Biochemist: The target is antibiotic biosynthesis monooxygenase from Sphingomonadaceae, possibly one domain of it: MIVVTGSFRLPVENIAQARAAMERVITASREEPGCLAYSYSEDVLDPGLFIVSEMWVNGDVLAQHFQMPHMEAWKQEREAFGMTDRSVTMHAVKHSTDL

The starting antibody Fv is: VH: QVQLVESGGVVVQPGGSLRLSCAASGFTIYKHYMHWVRQAPGKGLEWVSLIRKGTTITHYSDSVKGRFTISRDNSKNSLYLQMNSLRTEDTALYYCAKGPEDEDDEKDVDAWGQGTLVTVSS VL: QSVLTQPPSASGTPGQRVTISCSGSSANIENLAVNWYQHLPGTAPKLLIYSNNKRPSGVPDRFSGSKSGTSASLAISGLQSEDEADYYCAALGRGNGRVFGGGTKLTVL

Predicted starting complex, target first:
Amino acid sequence: MIVVTGSFRLPVENIAQARAAMERVITASREEPGCLAYSYSEDVLDPGLFIVSEMWVNGDVLAQHFQMPHMEAWKQEREAFGMTDRSVTMHAVKHSTDL
Amino acid sequence: QVQLVESGGVVVQPGGSLRLSCAASGFTIYKHYMHWVRQAPGKGLEWVSLIRKGTTITHYSDSVKGRFTISRDNSKNSLYLQMNSLRTEDTALYYCAKGPEDEDDEKDVDAWGQGTLVTVSS
Amino acid sequence: QSVLTQPPSASGTPGQRVTISCSGSSANIENLAVNWYQHLPGTAPKLLIYSNNKRPSGVPDRFSGSKSGTSASLAISGLQSEDEADYYCAALGRGNGRVFGGGTKLTVL
Repeated sequence: MIVVTGSFRLPVENIAQARAAMERVITASREEPGCLAYSYSEDVLDPGLFIVSEMWVNGDVLAQHFQMPHMEAWKQEREAFGMTDRSVTMHAVKHSTDL
Repeated sequence: QVQLVESGGVVVQPGGSLRLSCAASGFTIYKHYMHWVRQAPGKGLEWVSLIRKGTTITHYSDSVKGRFTISRDNSKNSLYLQMNSLRTEDTALYYCAKGPEDEDDEKDVDAWGQGTLVTVSS
Repeated sequence: QSVLTQPPSASGTPGQRVTISCSGSSANIENLAVNWYQHLPGTAPKLLIYSNNKRPSGVPDRFSGSKSGTSASLAISGLQSEDEADYYCAALGRGNGRVFGGGTKLTVL
């Protein structure tokens, strides 16, 4: 199992117009076979900071995700909305346990 | 001890509506991917819909999208399929199925009910 | 677009080894786990193989699965009359729904 964590920043004035683009990429990514979770969440204490949380069955499907048309569109859209400070990390997870 | 018991399958006219129920026991339905799968007479298995564990996120096959709605009632530990605008090709034995608790997804659908028969005919 | 193809039928005599193929693509079989289901008419389907080649508890070791490239295979050694059933391969599809093969009816002669 693969977990992706990270963050990015959008200018606060651009969040409203970026919402539709974020909805499109999130919805399309959740349709990908092997996408177990996919969310962008705004930090309640830091307007414009978005937390990325994703889960994938394996590294091959994550690699395919980066080739998808909705990801190419999002890459262009997020640049247009002024995204900065994008930092994401892939974690290989062997075991998960409910708390 | 895991049990899934489907109910609500009846004969219904084209264009009609029907709600299927699946009572679950031996596990917490909210902690699992839950599915509807159907088999039309003389045909193979066809996945219909799912609801993701721990969320309200749902997915549908193209054949039912816009007509069917999957839902979950955690207090009754039950799964539902609301079927609207029914067509003759929706005639099938409908199974409720459980995904694994493990997020590794190694045992995909690992338990099935006995099915409930829906017949859509004039 | 992603279709899992199985032969519609297979046959063997008791004690023989039978293989059932499942052909797919890089979008499913190559990059995603393949499961196999046994379905006796009038009963619920039963998970037979998961993660390409693993058996759930209670499934005899005469059932085995394998995968190579875009193809998967179910093998049944020491064929018994009780193995007469429909067999389906499956993999994850859109939204993590299941793409099932068309099914193979196995006859024990």

Structural biologist: All the structures and binding effects here are computed, and none is measured.

Biochemist: Numbering each chain sequentially, what about E to G at position 103 of the heavy chain (HC), with S to A at position 26 of the light chain (LC)?

Structural biologist: HC E103 grazes target M1, L36 and M55, and LC S26 grazes target Q64. The mutant is predicted to bind worse, so the start remains the working design. Neither new residue holds a contact, and packing against target E31, D60 and V61 is lost elsewhere, suggesting a subtly shifted fit.

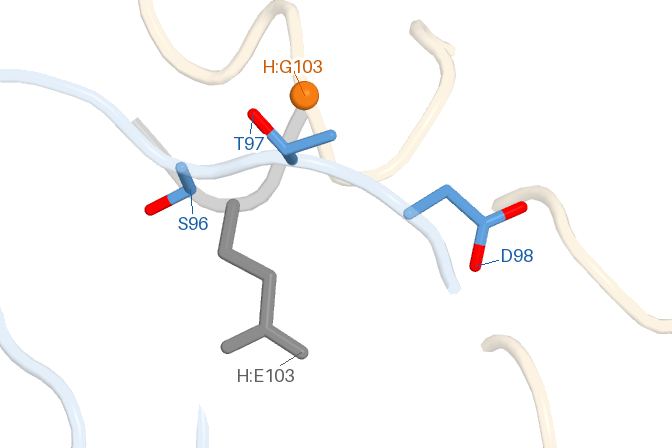
HC E to G at position 103 near target S96, T97 and D98, with the old side chain gray, the new orange and the target blue. Throughout, dashed lines are the polar contacts of just the one model drawn; the description keeps to bonds found in a majority of the models.

Biochemist: And N to Y at position 31 of the LC?

Structural biologist: This CDR-L1 asparagine rests against target D60 and hydrogen-bonds through its backbone to target N58. Computed binding is essentially unchanged, and the replacement is not kept. Tyrosine preserves both contacts and reaches target Q64, while HC K53 gains a salt bridge to target D98. Extra contacts need not bring a gain.

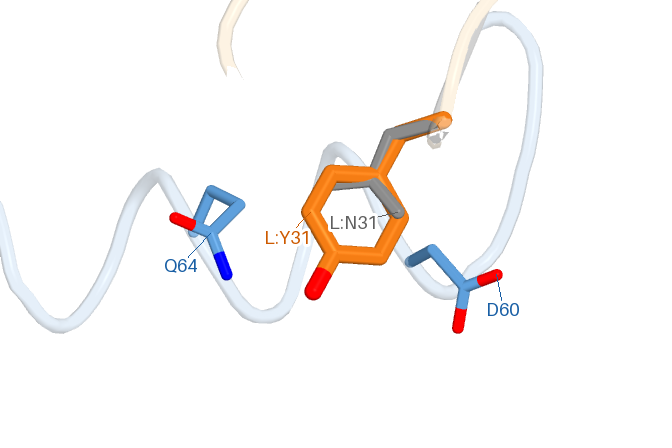
LC N to Y at position 31, with target D60 and Q64.

Biochemist: What does Y to W at position 33 of the HC do?

Structural biologist: The tyrosine, in CDR-H1, hydrogen-bonds to the backbone of target L36. The predicted effect is positive, and this becomes the working design. Tryptophan trades that bond for packing on the leucine, whose hydrophobic side chain probably suits the broader ring. Elsewhere, HC D104 settles against target H95, and LC N31 leaves target D60.

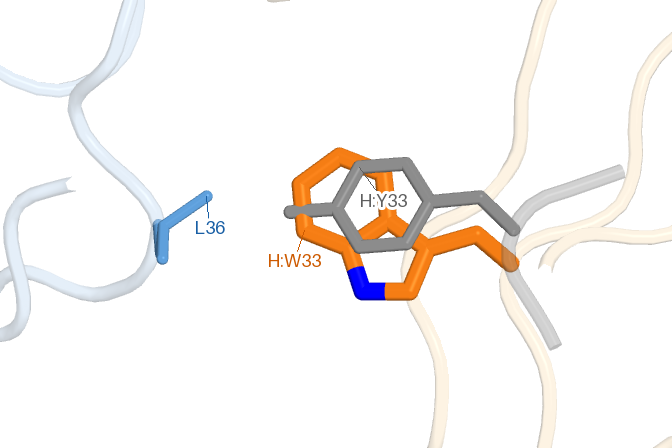
HC Y to W at position 33, with target L36.

Biochemist: How about HC I to T at position 57, with LC G to L at position 93?

Structural biologist: HC I57 lies against target R30, and LC G93 brushes target P33. The mutant comes out far behind in the prediction and is dropped. It has no reliable placement on the target. Threonine offers less nonpolar surface to the arginine's long stem, and leucine may crowd CDR-L3; either could contribute.

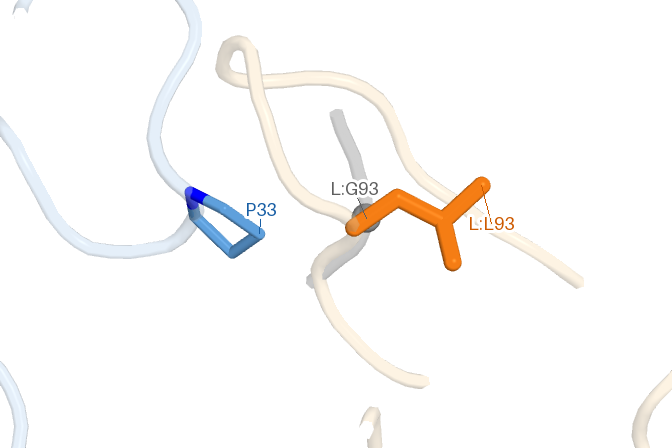
LC G to L at position 93, with target P33.

Biochemist: Suppose we take HC R to K at position 52 and LC G to P at position 95?

Structural biologist: HC R52, in CDR-H2, hydrogen-bonds to the backbone of target R30, C35 and L36. LC G95 makes a backbone-to-backbone bond with target E31. Computed binding goes down sharply, and no dependable complex emerges. Lysine keeps the charge but lacks arginine's spread of donors, while proline has no backbone NH and restricts the loop. Both are plausible causes, and neither is kept.

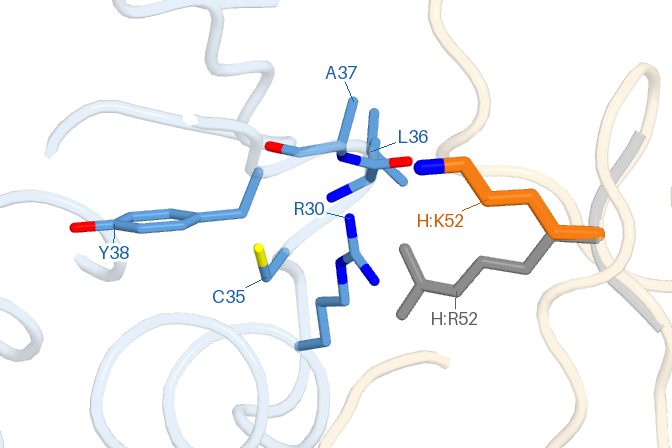
HC R to K at position 52, with target R30, C35 and L36.

Biochemist: What about K to F at position 107 of the HC?

Structural biologist: That CDR-H3 lysine has no lasting contact with the target. The predicted effect is neutral, so lysine stays. Phenylalanine finds no partner either, which probably explains the indifference.

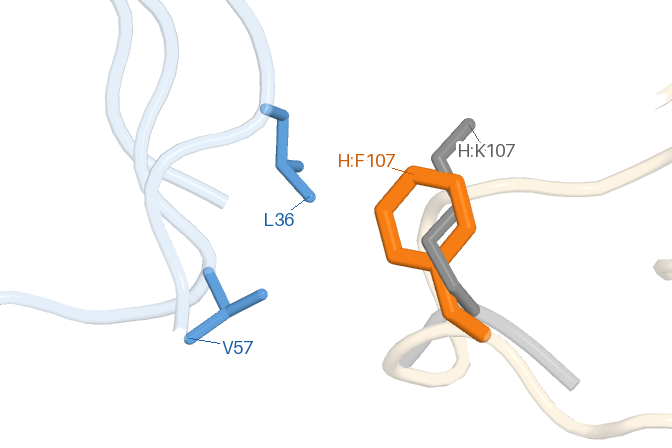
HC K to F at position 107, with target L36 and V57.

Biochemist: And HC H to W at position 59, alongside LC N to L at position 96?

Structural biologist: HC H59 sits against target R30 and E31 and hydrogen-bonds to the glutamate. LC N96 bonds to the backbone of target G34 and C35. This pair is expected to reduce affinity greatly and is discarded. The binding arrangement becomes uncertain. Leucine's side chain cannot hydrogen-bond, and tryptophan may be too large for the histidine's place.

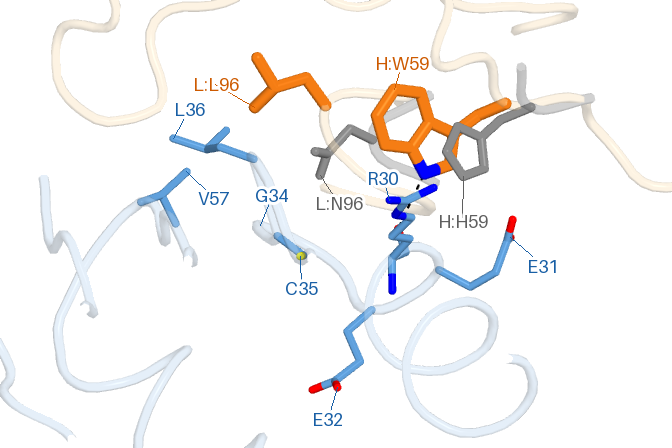
LC N to L at position 96 and HC H to W at position 59, with target R30, E31, G34 and C35.

Biochemist: Within the LC, what about N to H at position 31 plus G to L at position 93?

Structural biologist: LC N31 has its backbone bond to target N58, and LC G93 skims target P33. The mutant comes out behind in the prediction and is set aside. Histidine keeps the bond and adds packing and a hydrogen bond to target Q64, while leucine holds no contact. CDR-L3 gains bonds to the target backbone, but HC R52 loses target C35, and HC H59 and LC R94 stop packing on target E31. That rearrangement may cost more than it brings.

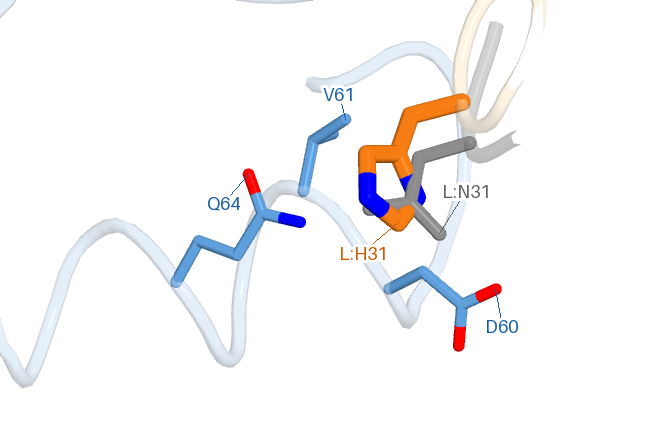
LC N to H at position 31, with target D60, V61 and Q64.

Biochemist: How does K to Y at position 107 of the HC fare?

Structural biologist: The lysine has no steady partner on the target. Computed binding stays about level, as does the choice of working design. Like phenylalanine, tyrosine stays unengaged, so a ring alone seems to offer little here.

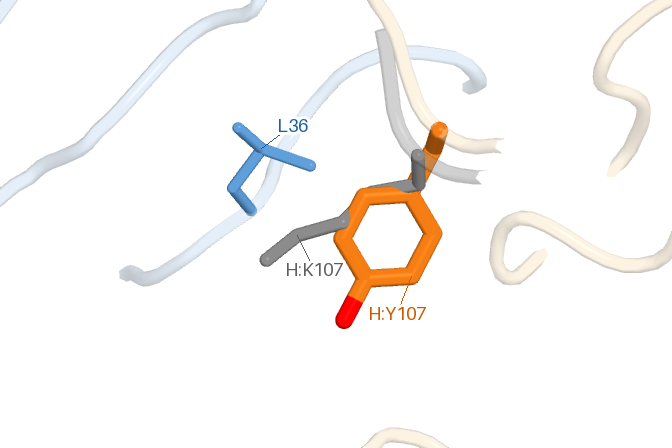
HC K to Y at position 107, with target L36.

Biochemist: And in the HC, R to Y at position 52 with K to L at position 107?

Structural biologist: HC R52 bonds to the target backbone, while HC K107 is unengaged. The predicted effect is strongly negative, with no credible docking, so both are dropped. Since position 107 tolerates other replacements, I suspect the loss of the arginine, though this pair doesn't isolate it.

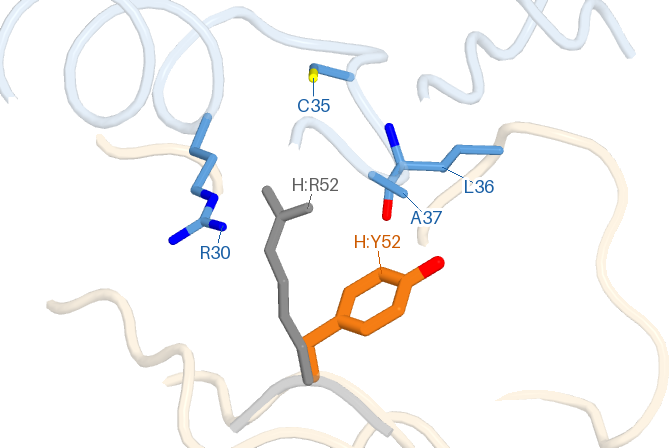
HC R to Y at position 52, with target R30, C35 and L36.

Biochemist: What if HC R to Y at position 52 comes with HC K to H at position 53?

Structural biologist: Beside the backbone-binding arginine, HC K53 only brushes target D98. The mutant is predicted to bind far worse and is not kept. Its position on the target is unresolved. Tyrosine's lone hydroxyl probably cannot reproduce arginine's network, and histidine may also weaken attraction to the aspartate.

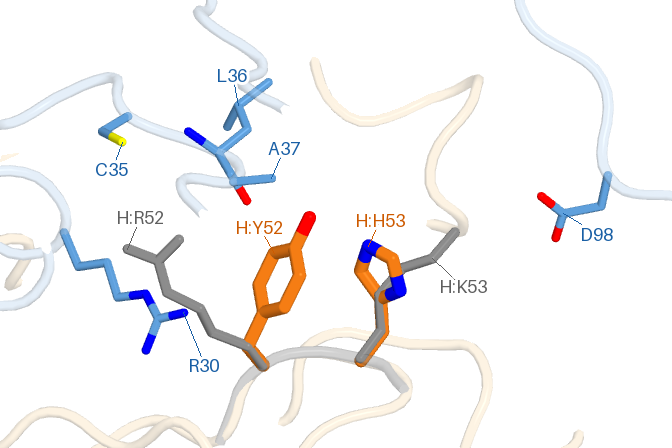
HC R to Y at position 52 and K to H at position 53, with target R30, C35, L36 and D98.

Biochemist: In CDR-L3, what about LC R to K at position 94 and G to R at position 95?

Structural biologist: Both meet target E31, LC R94 by packing and LC G95 through its backbone. Computed binding drops steeply, and the working design stands. No trustworthy complex forms, despite more positive charge near the glutamate. Shape may matter more, since glycine allows backbone angles that other residues resist, but the lysine could share the blame.

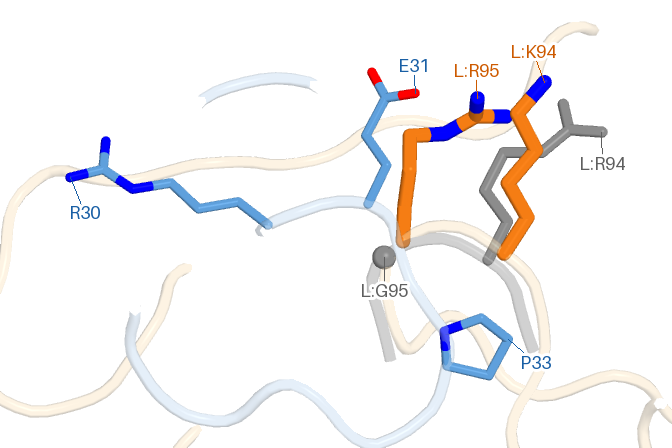
LC R to K at position 94 and G to R at position 95, with target R30, E31 and P33.

Biochemist: And HC E to I at position 103, with LC G to E at position 93?

Structural biologist: HC E103 lightly touches target M1 and M55, and LC G93 does the same with target P33. In the prediction this comes out far behind, without a settled binding mode, so neither is kept. Such faint contacts don't explain the loss; altered loop shapes might.

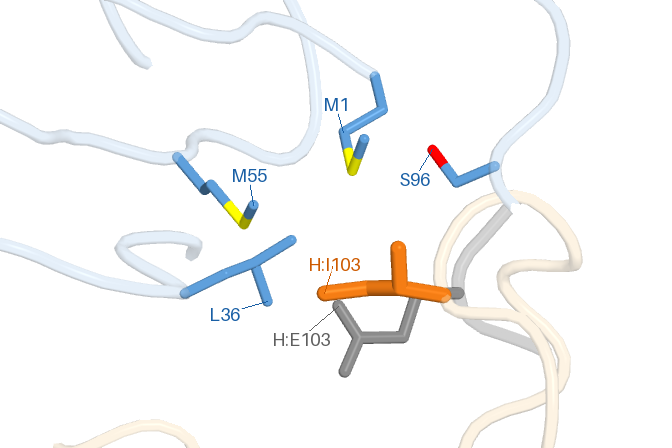
HC E to I at position 103, with target M1, L36 and M55.

Biochemist: What about HC R to Y at position 52 with HC D to S at position 104?

Structural biologist: HC R52 grips the target backbone. HC D104 lies against target H95 and S96, bonding to the serine's backbone. The pair is expected to reduce affinity severely and is discarded. The model cannot place it reliably, as with every mutant lacking that arginine, although the aspartate's loss may contribute.

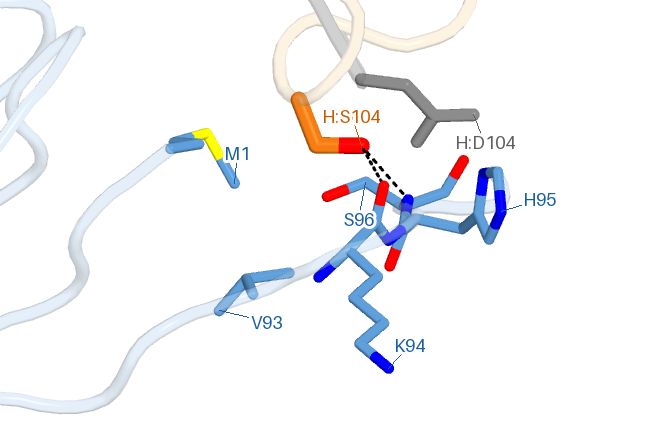
HC D to S at position 104, with target M1, H95 and S96.

Biochemist: And L to R at position 32 of the LC?

Structural biologist: This CDR-L1 leucine nestles against target P33. The mutant is predicted to bind much worse, so leucine stays. No convincing complex remains, and this time a single replacement is responsible. A long, charged side chain probably fits poorly against the nonpolar proline ring.

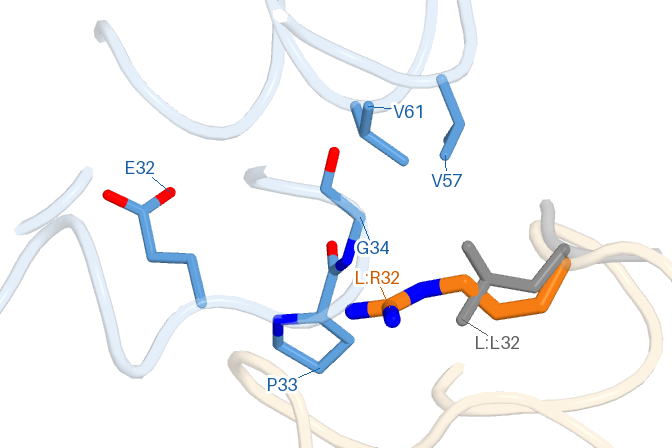
LC L to R at position 32, with target P33 and V61.

Biochemist: How about HC E to Q at position 101, with LC N to Y at position 31?

Structural biologist: HC E101 holds no steady contact, though in the starting design it lies near the like-charged target D98. LC N31 bonds through its backbone to target N58. Computed binding goes up, and both replacements enter the working design. Glutamine hydrogen-bonds to target D98, while tyrosine keeps the backbone bond and covers target D60 and Q64. Relief of charge repulsion is plausible, but tyrosine's earlier neutral showing came before HC W33, so the credit stays shared.

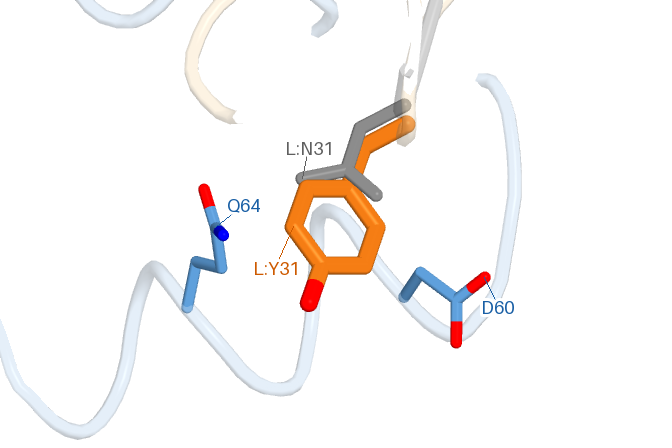
LC N to Y at position 31, with target D60 and Q64.

Biochemist: What about HC G to H at position 99 and HC K to F at position 107?

Structural biologist: Neither CDR-H3 residue keeps in contact with the target. The pair is expected to enhance affinity and joins the working design. The new residues make no steady contact either, but HC D104 gains a bond to the backbone of target M1, while LC L32 loses target V61. The effect may be indirect, through loop shape; the contacts don't settle it.

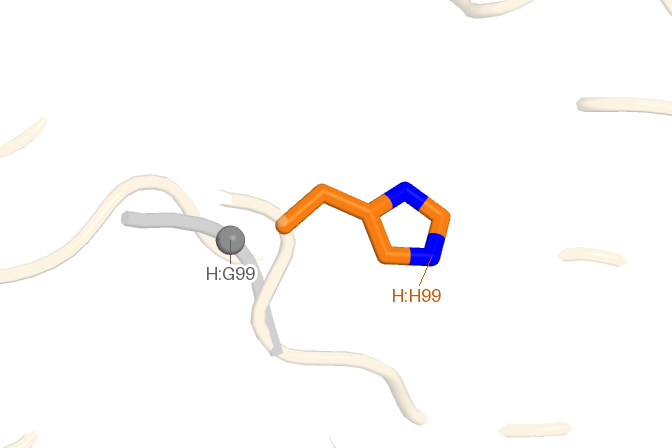
HC G to H at position 99, with no target residue close enough to be drawn.

Biochemist: And HC E to Q at position 103, with HC D to G at position 104?

Structural biologist: HC E103 is unengaged, and HC D104 has that bond to target M1. Predicted binding is about the same, so neither is adopted. Neither new residue holds a contact, while LC N96 adds a bond to the backbone of target E32. The aspartate's bond seems dispensable, or is compensated.

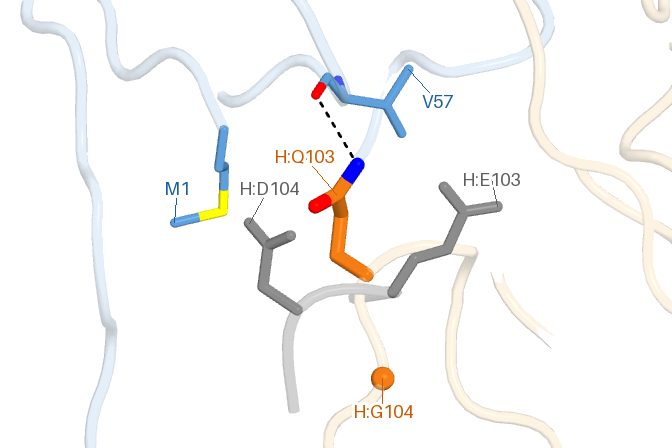
HC E to Q at position 103 and D to G at position 104, with target M1 and V57.

Biochemist: Which design is best overall?

Structural biologist: The one carrying HC W33, H99, Q101 and F107 with LC Y31. It is predicted to bind far better than the start, with a confidently modelled interface: VH: QVQLVESGGVVVQPGGSLRLSCAASGFTIYKHWMHWVRQAPGKGLEWVSLIRKGTTITHYSDSVKGRFTISRDNSKNSLYLQMNSLRTEDTALYYCAKHPQDEDDEFDVDAWGQGTLVTVSS VL: QSVLTQPPSASGTPGQRVTISCSGSSANIEYLAVNWYQHLPGTAPKLLIYSNNKRPSGVPDRFSGSKSGTSASLAISGLQSEDEADYYCAALGRGNGRVFGGGTKLTVL

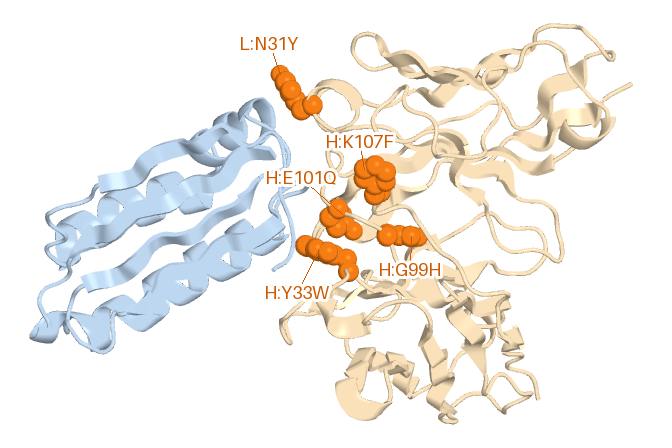
The whole final complex, with the target pale blue, the binder pale orange and side chains that differ from the start as orange spheres.

Biochemist: So what does this target want from a binder?

Structural biologist: The predictions favor a close fit to target R30 through L36. Its backbone takes hydrogen bonds from arginine at HC 52 and asparagine at LC 96. Target E31 is held by histidine at HC 59, a salt bridge from arginine at LC 94, and the backbone of glycine at LC 95. Nonpolar packing comes from tryptophan at HC 33 on target L36, isoleucine at HC 57 on target R30, and leucine at LC 32 on target P33.

At the edges, they favor tyrosine at LC 31, over target D60 and Q64, together with neutral glutamine at HC 101, and histidine at HC 99 paired with phenylalanine at HC 107. They disfavor arginine at LC 32 and, on the evidence of paired replacements only, losing HC R52, disturbing the other central contacts, or enlarging the glycines at LC 93 and 95.